Side-chain swaps in a nanobody against a Pseudoalteromonas metallohydrolase

The target is a Pseudoalteromonas metallohydrolase of the D-Ala-D-Ala carboxypeptidase family, or possibly one domain of it: MTEPSTKDFKAVELRCKCAECDRQVPNECDPYALRMLQTLRTRVGVPLVLNSAYRCANHPDEAKKEKPGTHHKGVAFDIRVPYGRLRMRIIEEALKLGAKGFGFGKTFLHIDFRMQNEATSWDYN

The starting binder is a nanobody (VHH) of 115 residues: QLQLVESGGGLVQAGGSMRLSCAASRNISDDIMGWHRQAPGKQRELVAKIFEEFTSYADSVKGRFTISRDNTKNTVYLQMNSLKVEDTAVYYCAAYVMSPIRTYWGQGTQVTVSS

Computed backbone of the complex, before any changes:
Amino acid sequence: MTEPSTKDFKAVELRCKCAECDRQVPNECDPYALRMLQTLRTRVGVPLVLNSAYRCANHPDEAKKEKPGTHHKGVAFDIRVPYGRLRMRIIEEALKLGAKGFGFGKTFLHIDFRMQNEATSWDYN
Amino acid sequence: QLQLVESGGGLVQAGGSMRLSCAASRNISDDIMGWHRQAPGKQRELVAKIFEEFTSYADSVKGRFTISRDNTKNTVYLQMNSLKVEDTAVYYCAAYVMSPIRTYWGQGTQVTVSS
């Protein structure tokens, strides 16, 4: 089996960065979501740097959850992009591609392709 | 303008199989396509999506349903296997057009699973 990757998002950068995985365990990104991320990158037209993608069950942000989060399901990506025009362009294109979760950090934007009809948003405070 | 027409629904016994078709009035190869369903007294729920060869499924149908497309016929399919009574619903084809953003819906086709 081939570890998930795309033209612009190599397998290693999609791997869980928690202390146990230490980027050494293959990522389990959802193929549909990863295709959406690649399409988003192509439409935005500039490189997108990921702070986070797949998270294993032992990742600190996952370990305390009663149900798997969107990063553990492999459908979420945290993109390093501060407030500004580029962030708004990413949001616009992600909405067109069916992203449904939007988390607003000061220096990053969480997007996810959860299976639901309506989009939702939050901040990280 | 896009028209979507579903077909293939009907009555089937639990454990059986059925294939739904959704014919589009234009080329849909570049669109995200999906199937939704609505059981009596419930909200419409997303069942499956397809973009190019990539697919995504609701947990309730994963492993039993398969979405596919034939771009030469402008048609999307939903193969439903191991059907359960709880799969009884009206099934709607959807196209999620991106410019301008608009969802197009078919009229729906009834699927009834009897025990």

The site combines target residues in helices (Pro31, Tyr32, Arg35, Met36, Arg43, Lys96 and Leu97) with a loop carrying Met115 and Asn117. Of the nanobody's three binding loops, CDR2 covers the region around target Tyr32 and Arg35, CDR1 touches Leu97, and CDR3 lies against Arg43, Lys96 and Leu97. The nanobody's framework meets the target loop. Residues are numbered sequentially along each chain, not by an antibody scheme.

All structures and changes in binding here are computed, not measured. Each variant makes one swap in the current lead, the best design up to that point.

1. Glutamate 52 to aspartate alters a CDR2 residue that forms a salt bridge with target Arg35. The variant is predicted to behave as a poorer binder than the starting design, which remains the current lead. Asp52 still makes the salt bridge, but it is one methylene shorter, so it may reach the arginine with less favorable geometry.

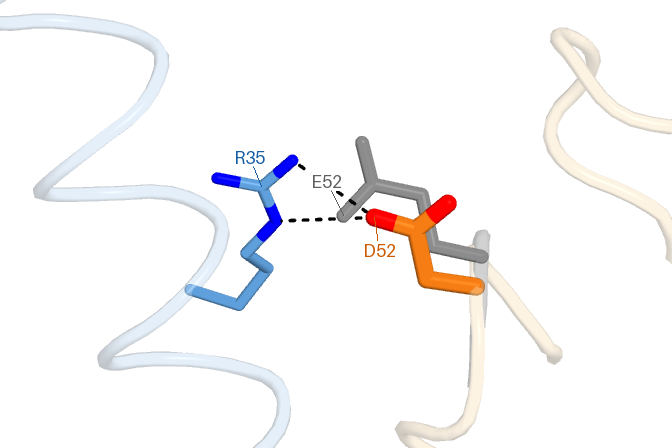
Glutamate 52 to aspartate, with the old side chain in gray, the new one in orange and target Arg35 in blue. Throughout, dashed lines are the polar contacts of just the one model drawn; the text follows the consensus of the predictions, so the two can differ.

2. Isoleucine 50 to tyrosine changes a CDR2 residue that only grazes target Tyr32. In this variant the modelled interaction is about preserved, and the swap is not kept. Tyr50 also just grazes Tyr32. Elsewhere, binder Ile32 gains contact with target Met36 while binder Phe51 loses contact with target Arg35, changes that may offset each other.

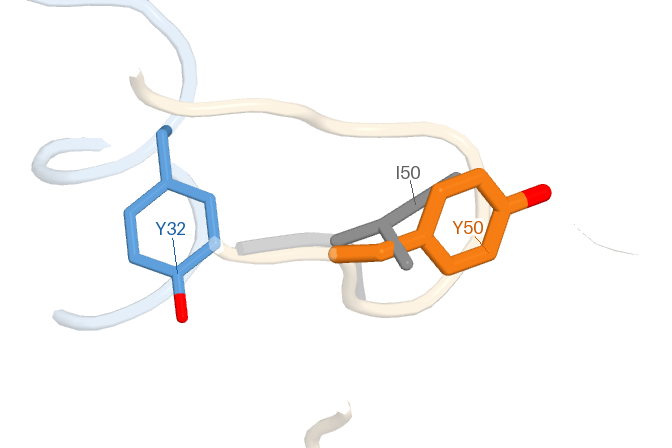
Isoleucine 50 to tyrosine, beside target Tyr32.

3. Isoleucine 32 to valine trims a CDR1 side chain that rests against target Leu97. The variant is expected to bind far less strongly, so isoleucine stays. The prediction finds no reliable placement for this binder, leaving no new contacts to read. One possibility is that isoleucine's extra carbon is needed to reach the hydrophobic surface around Leu97.

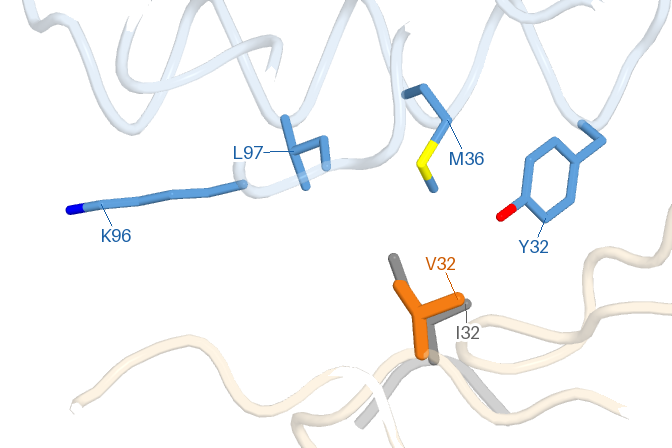
Isoleucine 32 to valine, with target Tyr32, Met36, Lys96 and Leu97.

4. Methionine 98 to aspartate replaces a CDR3 residue lying against target Arg43, Lys96 and Leu97. Predicted binding goes up, and this variant becomes the current lead. Asp98 forms a salt bridge with Arg43 and still touches Lys96, though it gives up Leu97. A carboxylate plausibly suits these two positively charged neighbors better than a neutral methionine does.

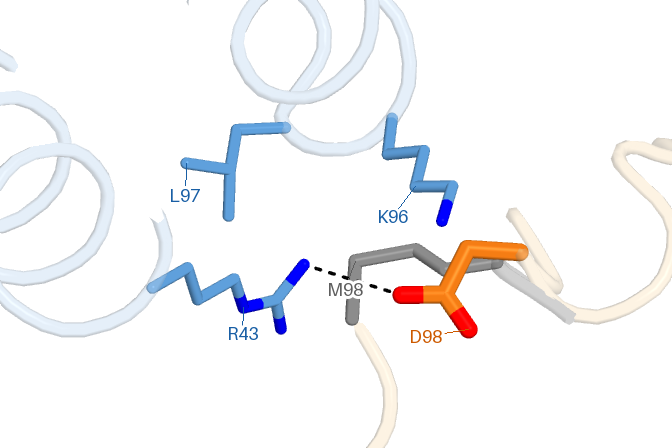
Methionine 98 to aspartate, with target Arg43, Lys96 and Leu97.

5. Glutamate 52 to threonine puts a short, neutral side chain in place of the binder's salt-bridge partner for target Arg35. In the prediction it behaves as a severely compromised binder, and the current lead stands. Thr52 hardly reaches Arg35. Losing both charge and length probably explains why the cost is larger than with aspartate.

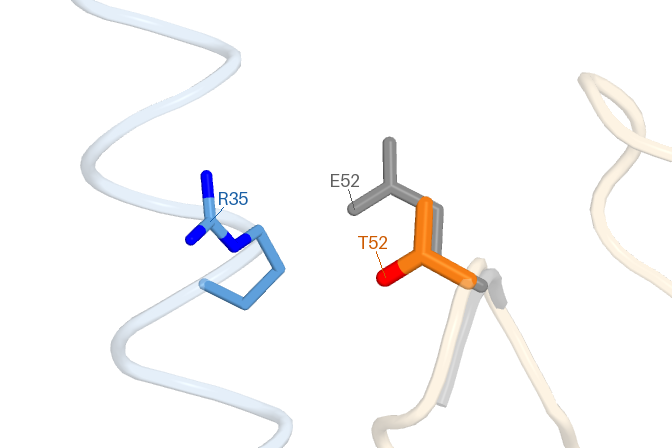
Glutamate 52 to threonine, beside target Arg35.

6. Serine 56 to tyrosine enlarges a CDR2 residue that sits against target Tyr32. The computed interaction is weakened, and the swap is dropped. Yet Tyr56 keeps the Tyr32 contact, reaches target Met115 and hydrogen bonds to the backbone of target Phe113. These contacts do not explain the loss, though fitting a large ring here may cost more than they return.

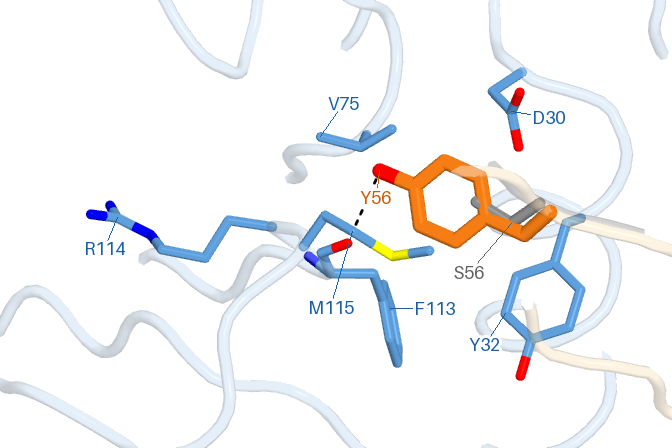
Serine 56 to tyrosine, with target Asp30, Tyr32, Val75, Phe113, Arg114 and Met115.

7. Serine 56 to alanine removes the hydroxyl from the same binder residue next to target Tyr32. This variant is expected to bind more strongly and becomes the current lead, carrying Asp98 with it. Ala56 touches both Tyr32 and Met115 of the target. A small, nonpolar side chain seems to fit against the ring and the methionine better than a polar or bulky one.

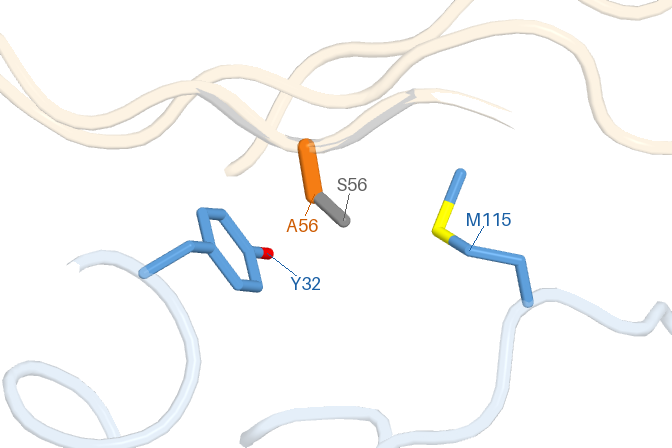
Serine 56 to alanine, with target Tyr32 and Met115.

8. Glutamate 52 to aspartate shortens the partner of target Arg35 again, now in a binder with Ala56 and Asp98. Predicted binding is down against the current lead, so glutamate stays. As before, the salt bridge survives. The same result in two backgrounds suggests that length matters here as well as charge.

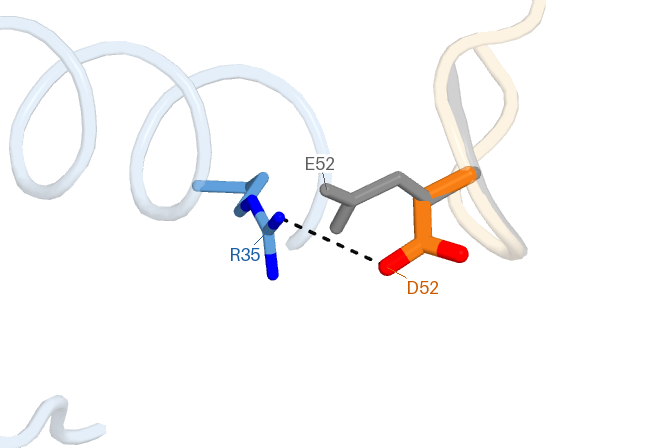
Glutamate 52 to aspartate, shown with target Arg35.

9. Phenylalanine 51 to histidine changes a CDR2 ring that lies against target Arg35 and Met36. The variant is modelled as a weaker binder and is set aside. His51 retains the Met36 contact but loses Arg35. Its smaller, more polar ring is probably a poorer match for the methionine and the arginine's hydrocarbon stem.

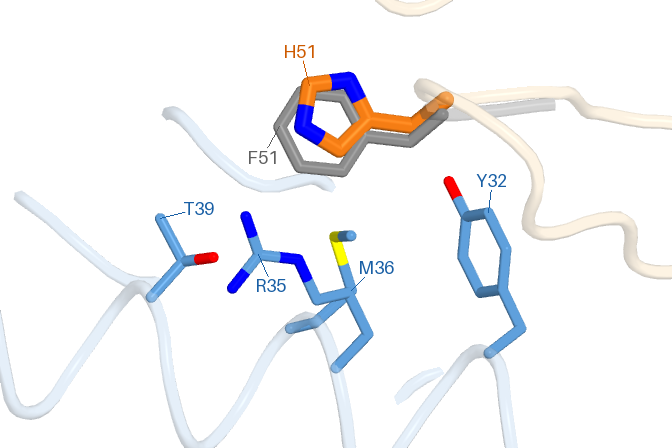
Phenylalanine 51 to histidine, with target Tyr32, Arg35, Met36 and Thr39.

10. Alanine 56 to valine adds two methyl groups where the binder meets target Tyr32 and Met115. In this variant the predicted interaction is weakened, and alanine is retained. Val56 touches the same two residues, so the contacts alone give no reason. Taken with the tyrosine result, the loss suggests limited room, even for a nonpolar side chain.

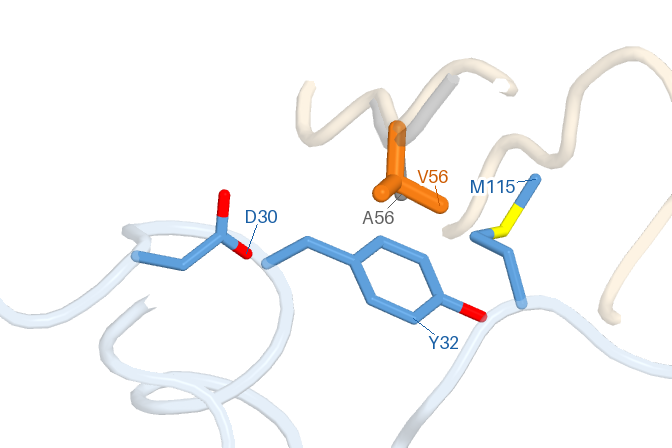
Alanine 56 to valine, with target Asp30, Tyr32 and Met115.

11. Alanine 58 to glycine removes a CDR2 methyl group at a position that only brushes target Met115. The variant is expected to bind about as strongly as the current lead, which is unchanged. Gly58 makes the same faint contact, so the methyl probably contributes little.

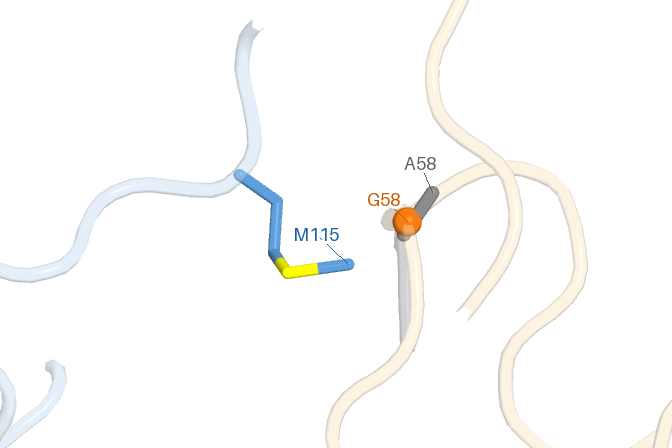
Alanine 58 to glycine, beside target Met115.

12. Glutamate 52 to proline places a cyclic residue at the binder position paired with target Arg35. Computed binding falls sharply, and the swap is discarded. No dependable model of the complex emerges. Proline cannot form the salt bridge, and its constrained backbone may also distort CDR2.

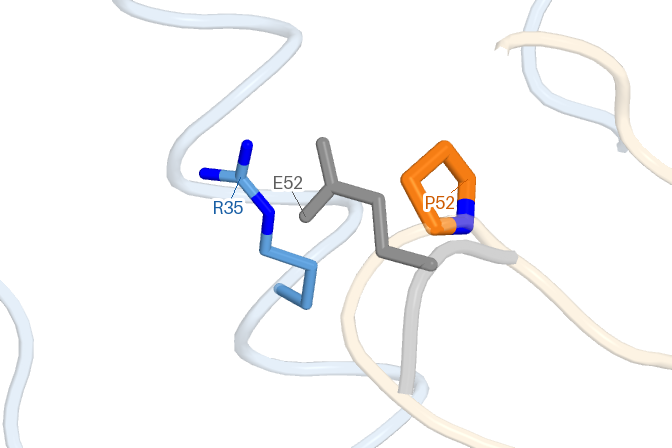
Glutamate 52 to proline, laid onto the earlier design's pose, with target Arg35.

13. Threonine 55 to glycine removes the side chain of a CDR2 residue in marginal contact with target Tyr32. The variant is predicted to behave as an improved binder, and Gly55 joins Ala56 and Asp98 in the current lead. Its own contact remains marginal, but binder Ile32 now reaches target Met36. The benefit is probably indirect, with glycine's backbone freedom letting the binder settle against the helix.

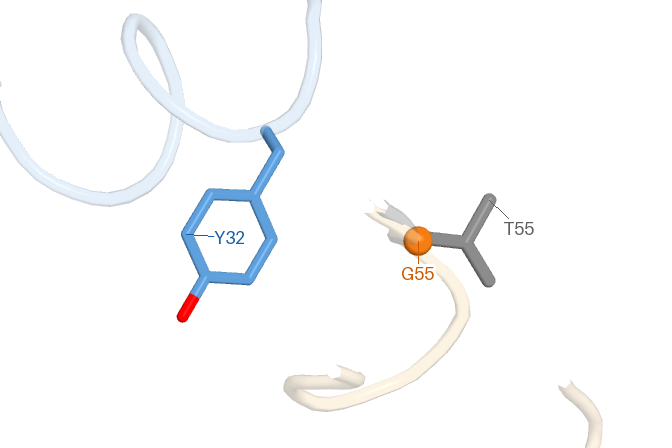
Threonine 55 to glycine, beside target Tyr32.

14. Phenylalanine 51 to leucine exchanges the binder's ring against target Arg35 and Met36 for a branched aliphatic side chain. The modelled interaction is greatly weakened, so phenylalanine stays. Like histidine, Leu51 keeps Met36 and loses Arg35. Hydrophobicity alone appears insufficient, and the position probably needs a broad, flat, nonpolar face to span both residues.

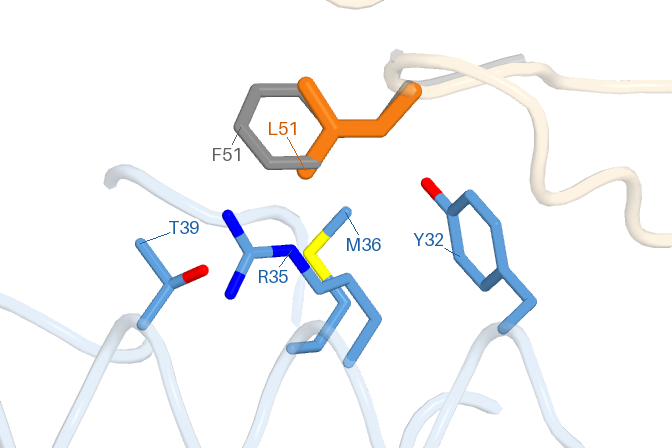
Phenylalanine 51 to leucine, with target Tyr32, Arg35, Met36 and Thr39.

15. Aspartate 31 to tyrosine changes a CDR1 residue with no consistent contact with the target. This variant is expected to bind about as strongly as the current lead and is not carried forward. Tyr31 finds no lasting partner either. In CDR3, Pro100 gains contact with target Leu95, while Asp98 loses both its salt bridge to target Arg43 and its contact with target Lys96. These changes may balance, which would mean CDR3 has more than one workable arrangement.

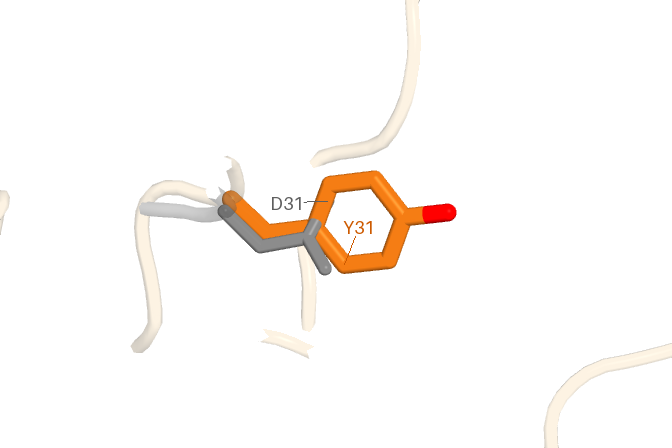
Aspartate 31 to tyrosine, with no target residue near enough to be drawn.

16. Glycine 55 to leucine adds a sizeable side chain where the binder skims target Tyr32. Predicted binding is down, and the current lead keeps glycine. Leu55 still only skims Tyr32, and the contact between binder Ile32 and target Met36 disappears. This mirrors the threonine-to-glycine result and supports the idea that position 55 affects how the binder sits.

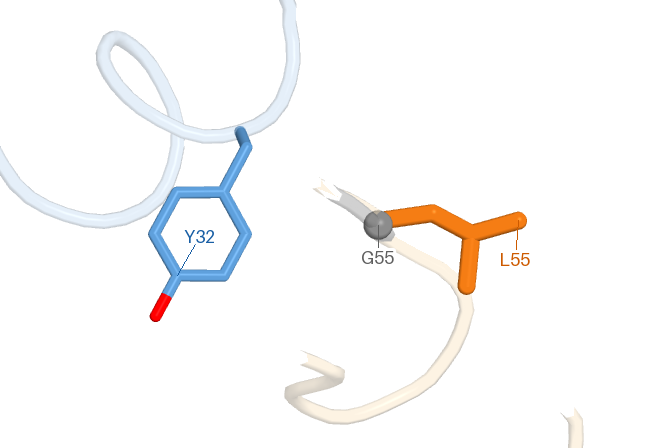
Glycine 55 to leucine, beside target Tyr32.

17. Lysine 49 to methionine removes the charge from a long CDR2 side chain lying against target Tyr32 and Met115. The variant is computed to be a far poorer binder and is not kept. Met49 holds no stable contact with the target, and the binder shifts position. Because methionine is similar in size, the lysine's amino group probably matters, perhaps by interacting with the tyrosine ring or organizing nearby binder residues.

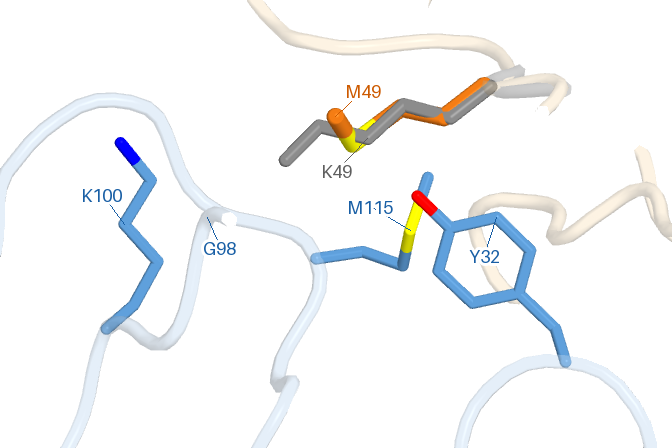
Lysine 49 to methionine, with target Tyr32, Gly98, Lys100 and Met115.

The best design overall is variant 13: QLQLVESGGGLVQAGGSMRLSCAASRNISDDIMGWHRQAPGKQRELVAKIFEEFGAYADSVKGRFTISRDNTKNTVYLQMNSLKVEDTAVYYCAAYVDSPIRTYWGQGTQVTVSS

It combines methionine 98 to aspartate, serine 56 to alanine and threonine 55 to glycine. It is predicted to bind far better than the starting design, and its interface is modelled with confidence.

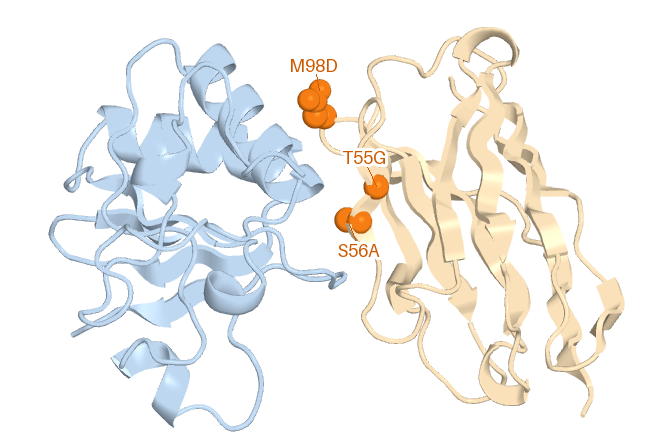
The whole final complex, with the target in pale blue, the binder in pale orange and the side chains that differ from the start as orange spheres.

For this target, the predictions favor an interface centered on CDR2. It has Lys49 against target Tyr32 and Met115, Phe51 across target Arg35 and Met36, and Glu52 with the charge and reach to pair with Arg35. Beside these, small residues do best: glycine at 55 and alanine at 56. In the other loops, the predictions favor Ile32 against target Met36 and Leu97, and Asp98 near target Arg43 and Lys96, although one variant loses the Asp98 contacts without an evident net cost.

Other binder residues contribute contacts in the final model but are never swapped, so their preferences are unknown. Phe54 lies against target Pro31, Tyr32 and Arg35, and Ile101 against target Lys96. In the framework, His36 and Arg44 hydrogen bond to target Asn117, Leu46 touches target Met115 and Gln116, and Asp59 pairs with target Lys73.

The predictions argue against shortening binder Ile32, shortening or neutralizing Glu52, replacing Phe51 with histidine or leucine, exchanging Lys49 for methionine, or adding bulk at 55 or 56. Binder positions 31, 50 and 58 each tolerate the one swap tried, without benefit. Overall, they favor matching each side chain's size and charge to its surroundings over simply adding contacts.